The target is a DUF1825 domain-containing protein from Atlauavirus, and the sequence shown may be just one domain of it. Its binding site combines helical surfaces with loops, including a C-terminal tail rich in acidic and aromatic residues.

Target sequence: MSEFFDSEQVQKALSEIAFLQNKVMMFTAVAAFADEEEQRENIMTLRLLLSKQENMYNRCALSDSEEAKELMIEVMKHFSEHDIPTNQPMGEVFKAIRERVDDIENDLNRFIEEGETDPWFF

The binder is an antibody Fv whose heavy chain (HC) and light chain (LC) are each numbered sequentially.

Starting design: VH: QVQLVQSGAEVKKPGASVKVSCKASGYDFTKSYINWMRQAPGQGLEWMGWILFKTGSTKYADKFQGRVTFTLDTSISTAYMELSRLRSDDTAVYYCARFPGKDDPRSYWGQGTLVTVSS VL: DVVMTQSPLSLPVTLGQPASISCRSSQSLLQRLGPSVFHWYLQKPGQSPQLLIYKNILRASGVPDRFSGSGSGTDFTLKISRVEAEDVGVYYCMQEQARVATFGQGTKLEIK

Backbone model:
Amino acid sequence: MSEFFDSEQVQKALSEIAFLQNKVMMFTAVAAFADEEEQRENIMTLRLLLSKQENMYNRCALSDSEEAKELMIEVMKHFSEHDIPTNQPMGEVFKAIRERVDDIENDLNRFIEEGETDPWFF
Amino acid sequence: QVQLVQSGAEVKKPGASVKVSCKASGYDFTKSYINWMRQAPGQGLEWMGWILFKTGSTKYADKFQGRVTFTLDTSISTAYMELSRLRSDDTAVYYCARFPGKDDPRSYWGQGTLVTVSS
Amino acid sequence: DVVMTQSPLSLPVTLGQPASISCRSSQSLLQRLGPSVFHWYLQKPGQSPQLLIYKNILRASGVPDRFSGSGSGTDFTLKISRVEAEDVGVYYCMQEQARVATFGQGTKLEIK
Repeated sequence: MSEFFDSEQVQKALSEIAFLQNKVMMFTAVAAFADEEEQRENIMTLRLLLSKQENMYNRCALSDSEEAKELMIEVMKHFSEHDIPTNQPMGEVFKAIRERVDDIENDLNRFIEEGETDPWFF
Repeated sequence: QVQLVQSGAEVKKPGASVKVSCKASGYDFTKSYINWMRQAPGQGLEWMGWILFKTGSTKYADKFQGRVTFTLDTSISTAYMELSRLRSDDTAVYYCARFPGKDDPRSYWGQGTLVTVSS
Repeated sequence: DVVMTQSPLSLPVTLGQPASISCRSSQSLLQRLGPSVFHWYLQKPGQSPQLLIYKNILRASGVPDRFSGSGSGTDFTLKISRVEAEDVGVYYCMQEQARVATFGQGTKLEIK
């Protein structure tokens, strides 16, 4: 039996993902009131979260462990509920999300430059 | 006193164009987005897009892309909306507005311009 | 393709009673990653829309404290603690995301 979850490296990565997921969720609740610095911090948090999620997905995909397969399904369930089908290459899913985060940053930069005295963060 | 004052009602035939004006006064609109909406009789509000006074930059809602054009005359602080190839279902009240922003949370709307498209 | 769904679309209320209007945004995961804000407008009969609530929860200048906004994410609620005759009109929720605005269908509030 593979003890995929008993690995100290896997448990640390799962804890980091959970922390970053909670941080993004908490930001969503107050995003309407966030200043530029807080918006940029959230963009950084999103990028770090996506990197760690992709790394965990790749670890799960390389494992024969049934526990790893179940975790991979759970990770993809969230994407499926939000119009990102789990039946396509997950590399393309992660790429699309990274590109969206880049677009959000570009929009922020443009709005700051164009609407300096009355910016609306998007 | 801040105002957005629109041009008067228009009656048009199908296939024609209409140009509605929106004159801004009492506020420095140079960094503001002027949004355009319409409201068909008995229906809800529909966003058409915006123009930024500072740059003349525009955004059009997909439904109106290719038929609507926003322009400015900054010398008289006036924005314009032109809708071409009019159809009977373009009959509506057209509004210009400033939506709330971070530094000024107030929202200003024009009085509306009725455009009637009929044979 | 954000769709704003209001409920109810028709709201007959007895004077002095509370009223509640809900609004839900249909957003994909990708759309939800970007920042967005909610506003509530009232269009009284024969008038242009006027701002009631901006940035999800803040009352516009001159709006009585019997109006309150709440919610987050994709679900938002406007509450009127005690309906008065002057509250008659059509209420619209509106979402801004990357300067793209989407209005709900409207809720017509009437005194029964």

All structures here, and all judgments of whether binding improves, declines or holds, come from computation rather than measurement. Each variant is compared with the baseline, the best design so far.

The first variant, LC L29Y/P35M/S36E/Q97I, is expected to be a weaker binder. In the baseline, LC L29 lies against target H82 and I84, with a backbone hydrogen bond to H82, while LC P35 meets target F121. The variant cannot be placed reliably, so no single replacement can be blamed.

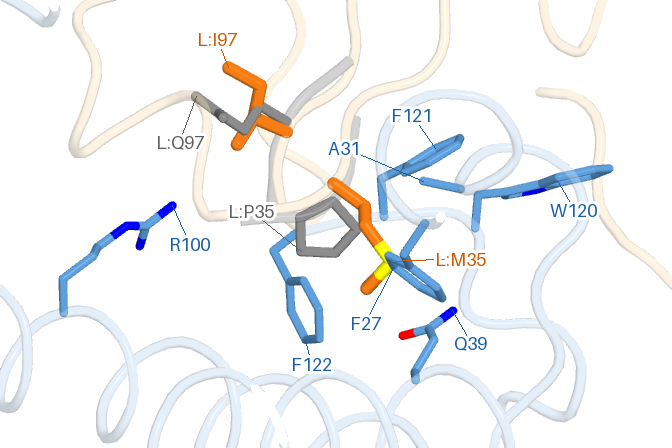
LC P35M/Q97I near target F27, R100 and F121, with old side chains gray, new ones orange and target residues blue. These views use one predicted model apiece and draw its polar contacts as dashes; the text goes by what most predictions agree on, which may be fewer bonds.

HC K102M with LC P35T/S36I/R99M is expected to reduce affinity sharply. HC K102 originally touches target P119 and hydrogen-bonds through its backbone to D118, while LC R99 rests on target F111. Removing positive charges beside the acidic tail may be costly, though the new contacts are uncertain.

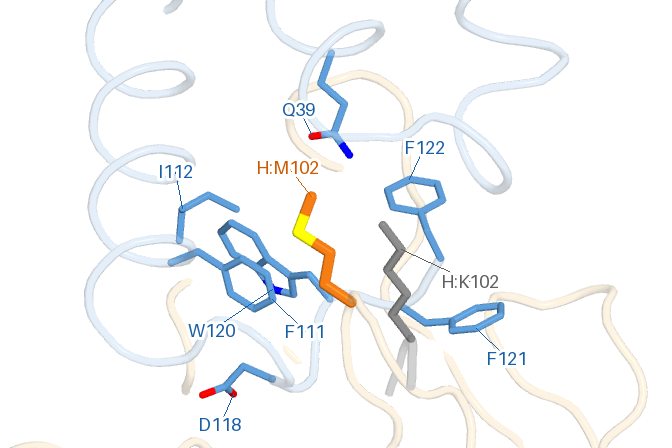
HC K102M near target D118, W120 and F121.

HC G101Y/K102M is expected to be a much weaker binder. HC G101 only grazes target D118 and W120. No dependable pose emerges, but tyrosine could crowd the tail or restrict a loop shape that glycine permits, compounding the loss of lysine.

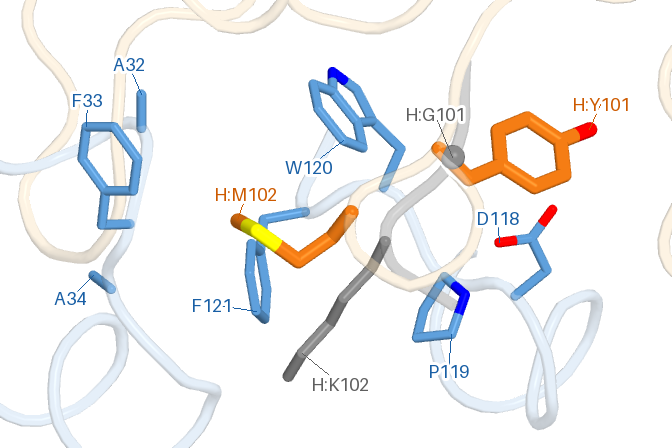
HC G101Y/K102M laid onto the baseline pose, near target D118, P119 and W120.

Combining HC Y33H/K102H with LC R32Y/P35L is expected to reduce affinity greatly. This changes both LC R32, which hydrogen-bonds to target H82, and the residues touching target P119 and F121. Histidine, being mostly neutral, may substitute poorly for lysine, but the modelled complex is too uncertain to tell.

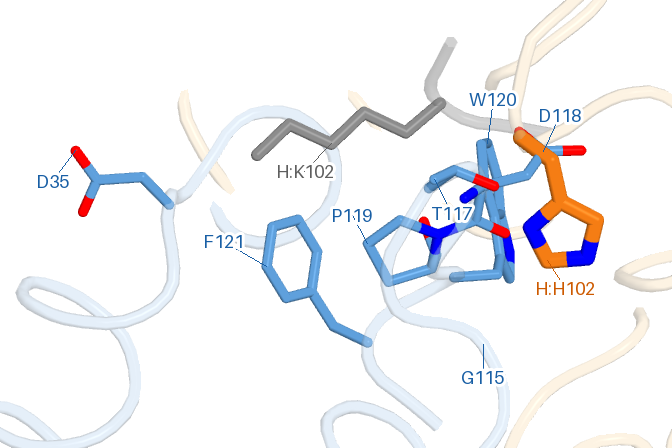
HC K102H on the baseline pose, near target T117, D118 and P119.

LC K55N/N56F is expected to be a far weaker binder. LC K55 hydrogen-bonds to the backbone of target A32 and lies against A32, F33 and W120, whereas LC N56 hardly reaches A32. The shorter asparagine at LC position 55 may fall short of these partners, although its placement is unresolved.

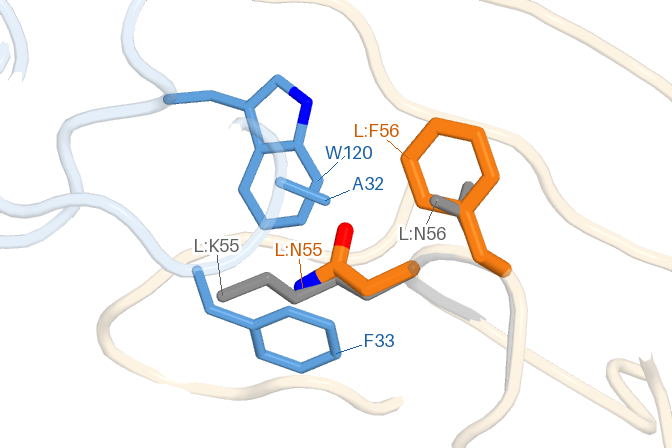
LC K55N/N56F on the baseline pose, beside target A32, F33 and W120.

HC D103F with LC R32M is expected to reduce affinity substantially. HC D103 sits against target T117 and D118, bonding to the latter through its backbone. Both replacements put hydrophobic side chains in polar surroundings, and methionine cannot donate arginine's hydrogen bonds. This may explain why no convincing pose is found.

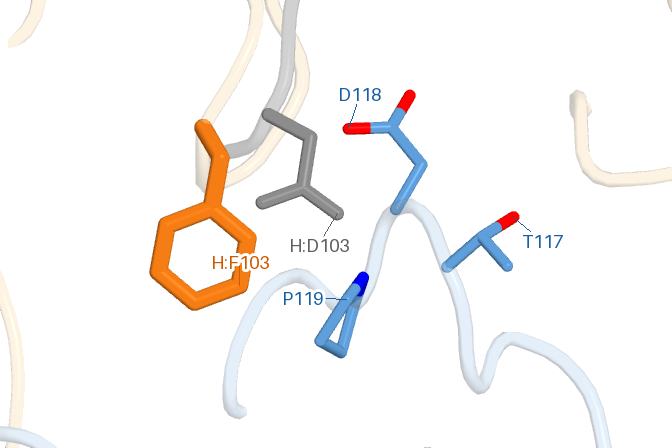
HC D103F on the baseline pose, beside target T117, D118 and P119.

The variant HC L52Y with LC N56G is expected to be a much weaker binder. HC L52 leans on target E114, where tyrosine may be too bulky, and glycine may loosen the LC loop. Without a trustworthy structure, both ideas remain conjecture.

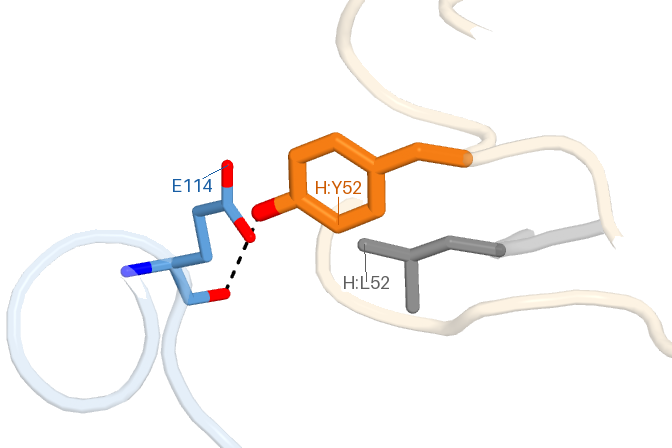
HC L52Y beside target E114.

HC T55S with LC G34Y is expected to enhance affinity. LC G34 only brushes target R100 and I104, but tyrosine packs against R100, I104 and D107 and hydrogen-bonds to D107. Its ring suits the nonpolar part of this helix, and its hydroxyl suits the neighboring carboxylate. HC position 55 makes no lasting contact before or after, so tyrosine is the likelier contributor, though it is not tested alone. Elsewhere, HC K31 and K102 gain packing against target E116 and D118 respectively, while HC R98 loses its salt bridge to target D118. Both replacements enter the baseline.

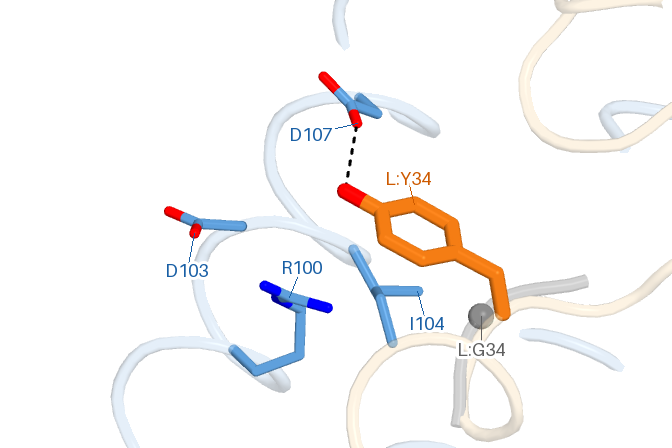
LC G34Y beside target R100, D103, I104 and D107.

Against this new baseline, LC L33W/V37Y is expected to reduce affinity markedly. LC L33 already touches target R100, and LC V37 lies against target A32 and W120 in the starting complex. Larger rings may overfill these occupied spaces, although their contacts cannot be established.

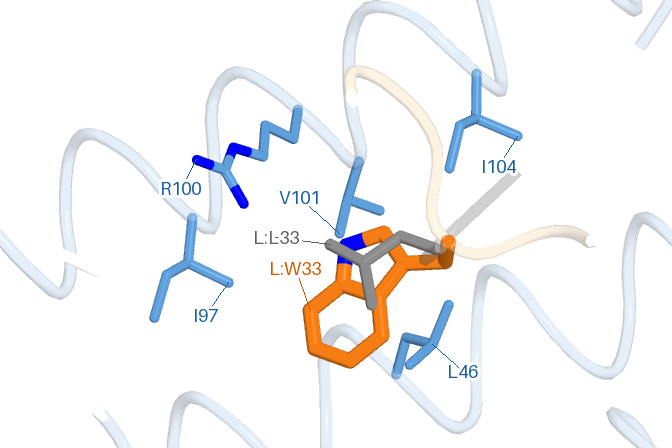
LC L33W near target I97, R100, V101 and I104.

HC K102Y with LC L30R/S36L/K55M is expected to be a far weaker binder. LC L30 normally nestles against target I97 and R100, an unpromising place for positive charge. The variant also removes the lysines contacting target D118 and F33. With no reliable pose, these possible costs cannot be separated.

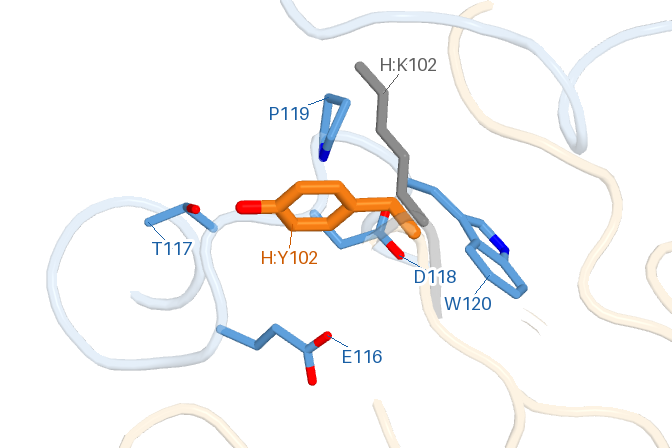
HC K102Y on the baseline pose, near target E116, D118 and P119.

LC R32T/R99W is expected to reduce affinity steeply. LC R32 now only skims target H82, while LC R99 still contacts target F111. Tryptophan might seem a good partner for phenylalanine, but the variant finds no clear binding position. Losing arginines near acidic target loops may matter more.

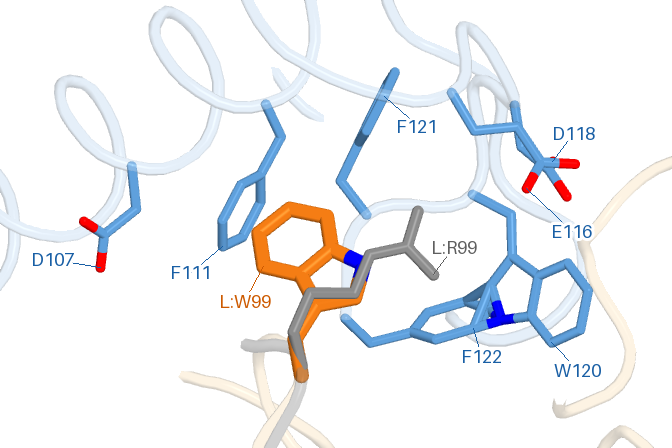
LC R99W on the baseline pose, near target F111, E116 and F121.

HC P100F with LC R32L/L33M/L58M is expected to be a much weaker binder. In the baseline, HC P100 lightly touches target W120, LC L33 rests against target R100, and LC L58 covers target F33. Losing the rigid proline may reshape the HC loop, and flexible methionines may fit less snugly than leucines, but the pose is too uncertain to confirm either idea.

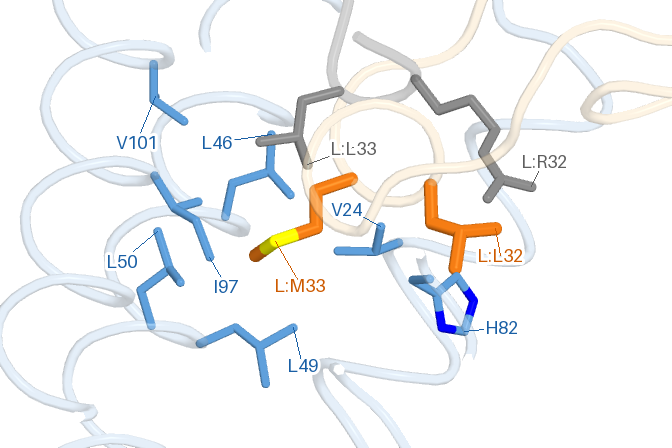
LC R32L/L33M near target H82, I97 and V101.

HC K31E/P105E/R106Q with LC L29Y is expected to be a stronger binder. The pose shifts, and LC position 29 gives up its packing and backbone hydrogen bond with target H82. The tyrosine keeps contact with target I84 and reaches P85, V93 and I97, a hydrophobic patch suited to a broad ring. LC L30 adds contact with target A96, LC R32 forms a salt bridge with target D83, and HC P100 meets target F122. A like-charge encounter between HC D103 and target E116 also disappears.

HC position 31 loses its contact with target E116, and HC positions 105 and 106 have no steady partner before or after, so direct contacts do not explain their roles. Since LC L29Y also appears in the first variant, any benefit probably depends on the accompanying residues. All four replacements join the baseline.

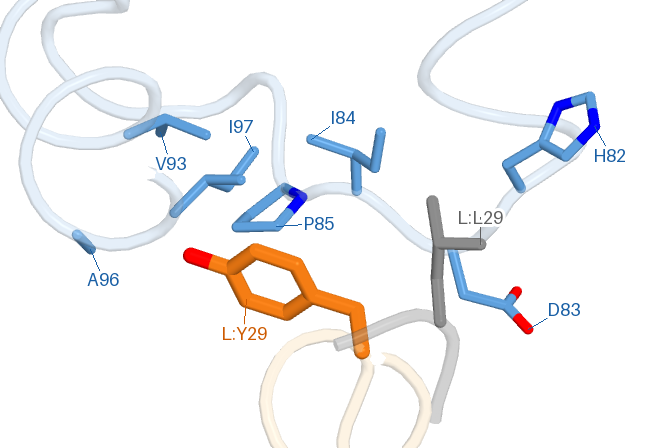
LC L29Y near target H82, I84, P85, V93 and I97.

LC L30R/N56R is expected to reduce affinity greatly. LC L30 fits against target A96, I97 and R100, whereas LC N56 makes only glancing contact with target A32. The new arrangement is uncertain, but arginine at LC position 30 could bury a charge and repel target R100. That reading fits both variants carrying LC L30R, though neither isolates it.

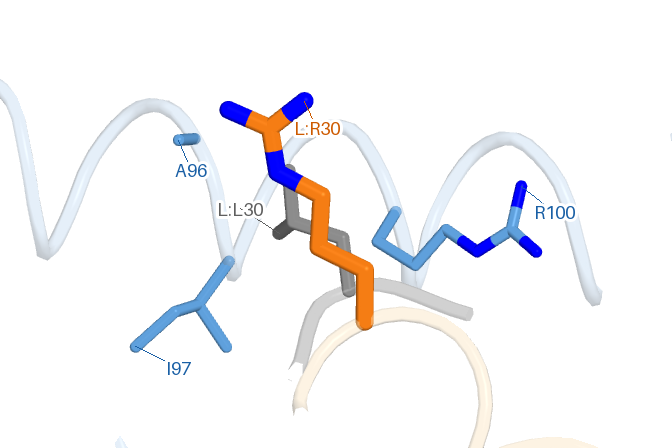
LC L30R beside target A96, I97 and R100.

The best design carries HC K31E/T55S/P105E/R106Q and LC L29Y/G34Y. Its interface is modelled with confidence, and it is expected to be a much stronger binder than the starting design.

Final design: VH: QVQLVQSGAEVKKPGASVKVSCKASGYDFTESYINWMRQAPGQGLEWMGWILFKSGSTKYADKFQGRVTFTLDTSISTAYMELSRLRSDDTAVYYCARFPGKDDEQSYWGQGTLVTVSS VL: DVVMTQSPLSLPVTLGQPASISCRSSQSYLQRLYPSVFHWYLQKPGQSPQLLIYKNILRASGVPDRFSGSGSGTDFTLKISRVEAEDVGVYYCMQEQARVATFGQGTKLEIK

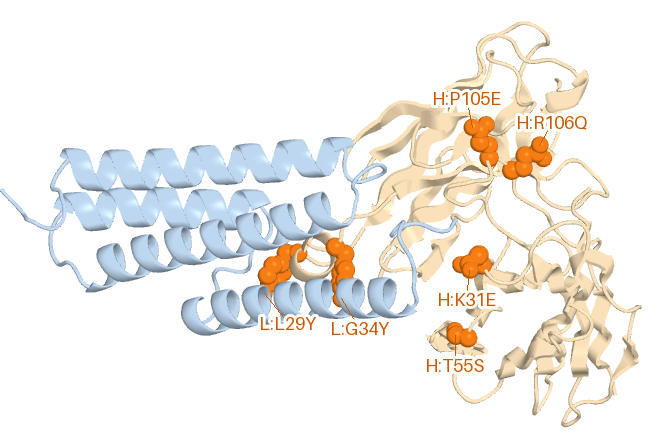
The final complex, with the target pale blue, the binder pale orange and replaced side chains as orange spheres.

The predictions favor a first LC binding loop that covers the target's helical surface and adjoining loop. It uses an aromatic at LC position 29 for the patch around target V93, leucines at LC 30 and 33 against target I97 and R100, and a tyrosine at LC 34 that both covers target I104 and hydrogen-bonds to D107.

They also favor aromatic and other packing partners for the tail, with HC W50 and F99 on target F121, and HC P100 and LC H39 on target F122. Long, basic side chains complement the acidic residues: LC R32 at target D83, LC R99 at target E114 and HC K102 at target D118. LC K55 and L58 cover target F33.

Because the replacements come in groups, the cautions are tentative: avoid removing those basic side chains, placing a charge at LC 30, or adding bulky rings at HC 52, HC 100 through 103, LC 33 or LC 37.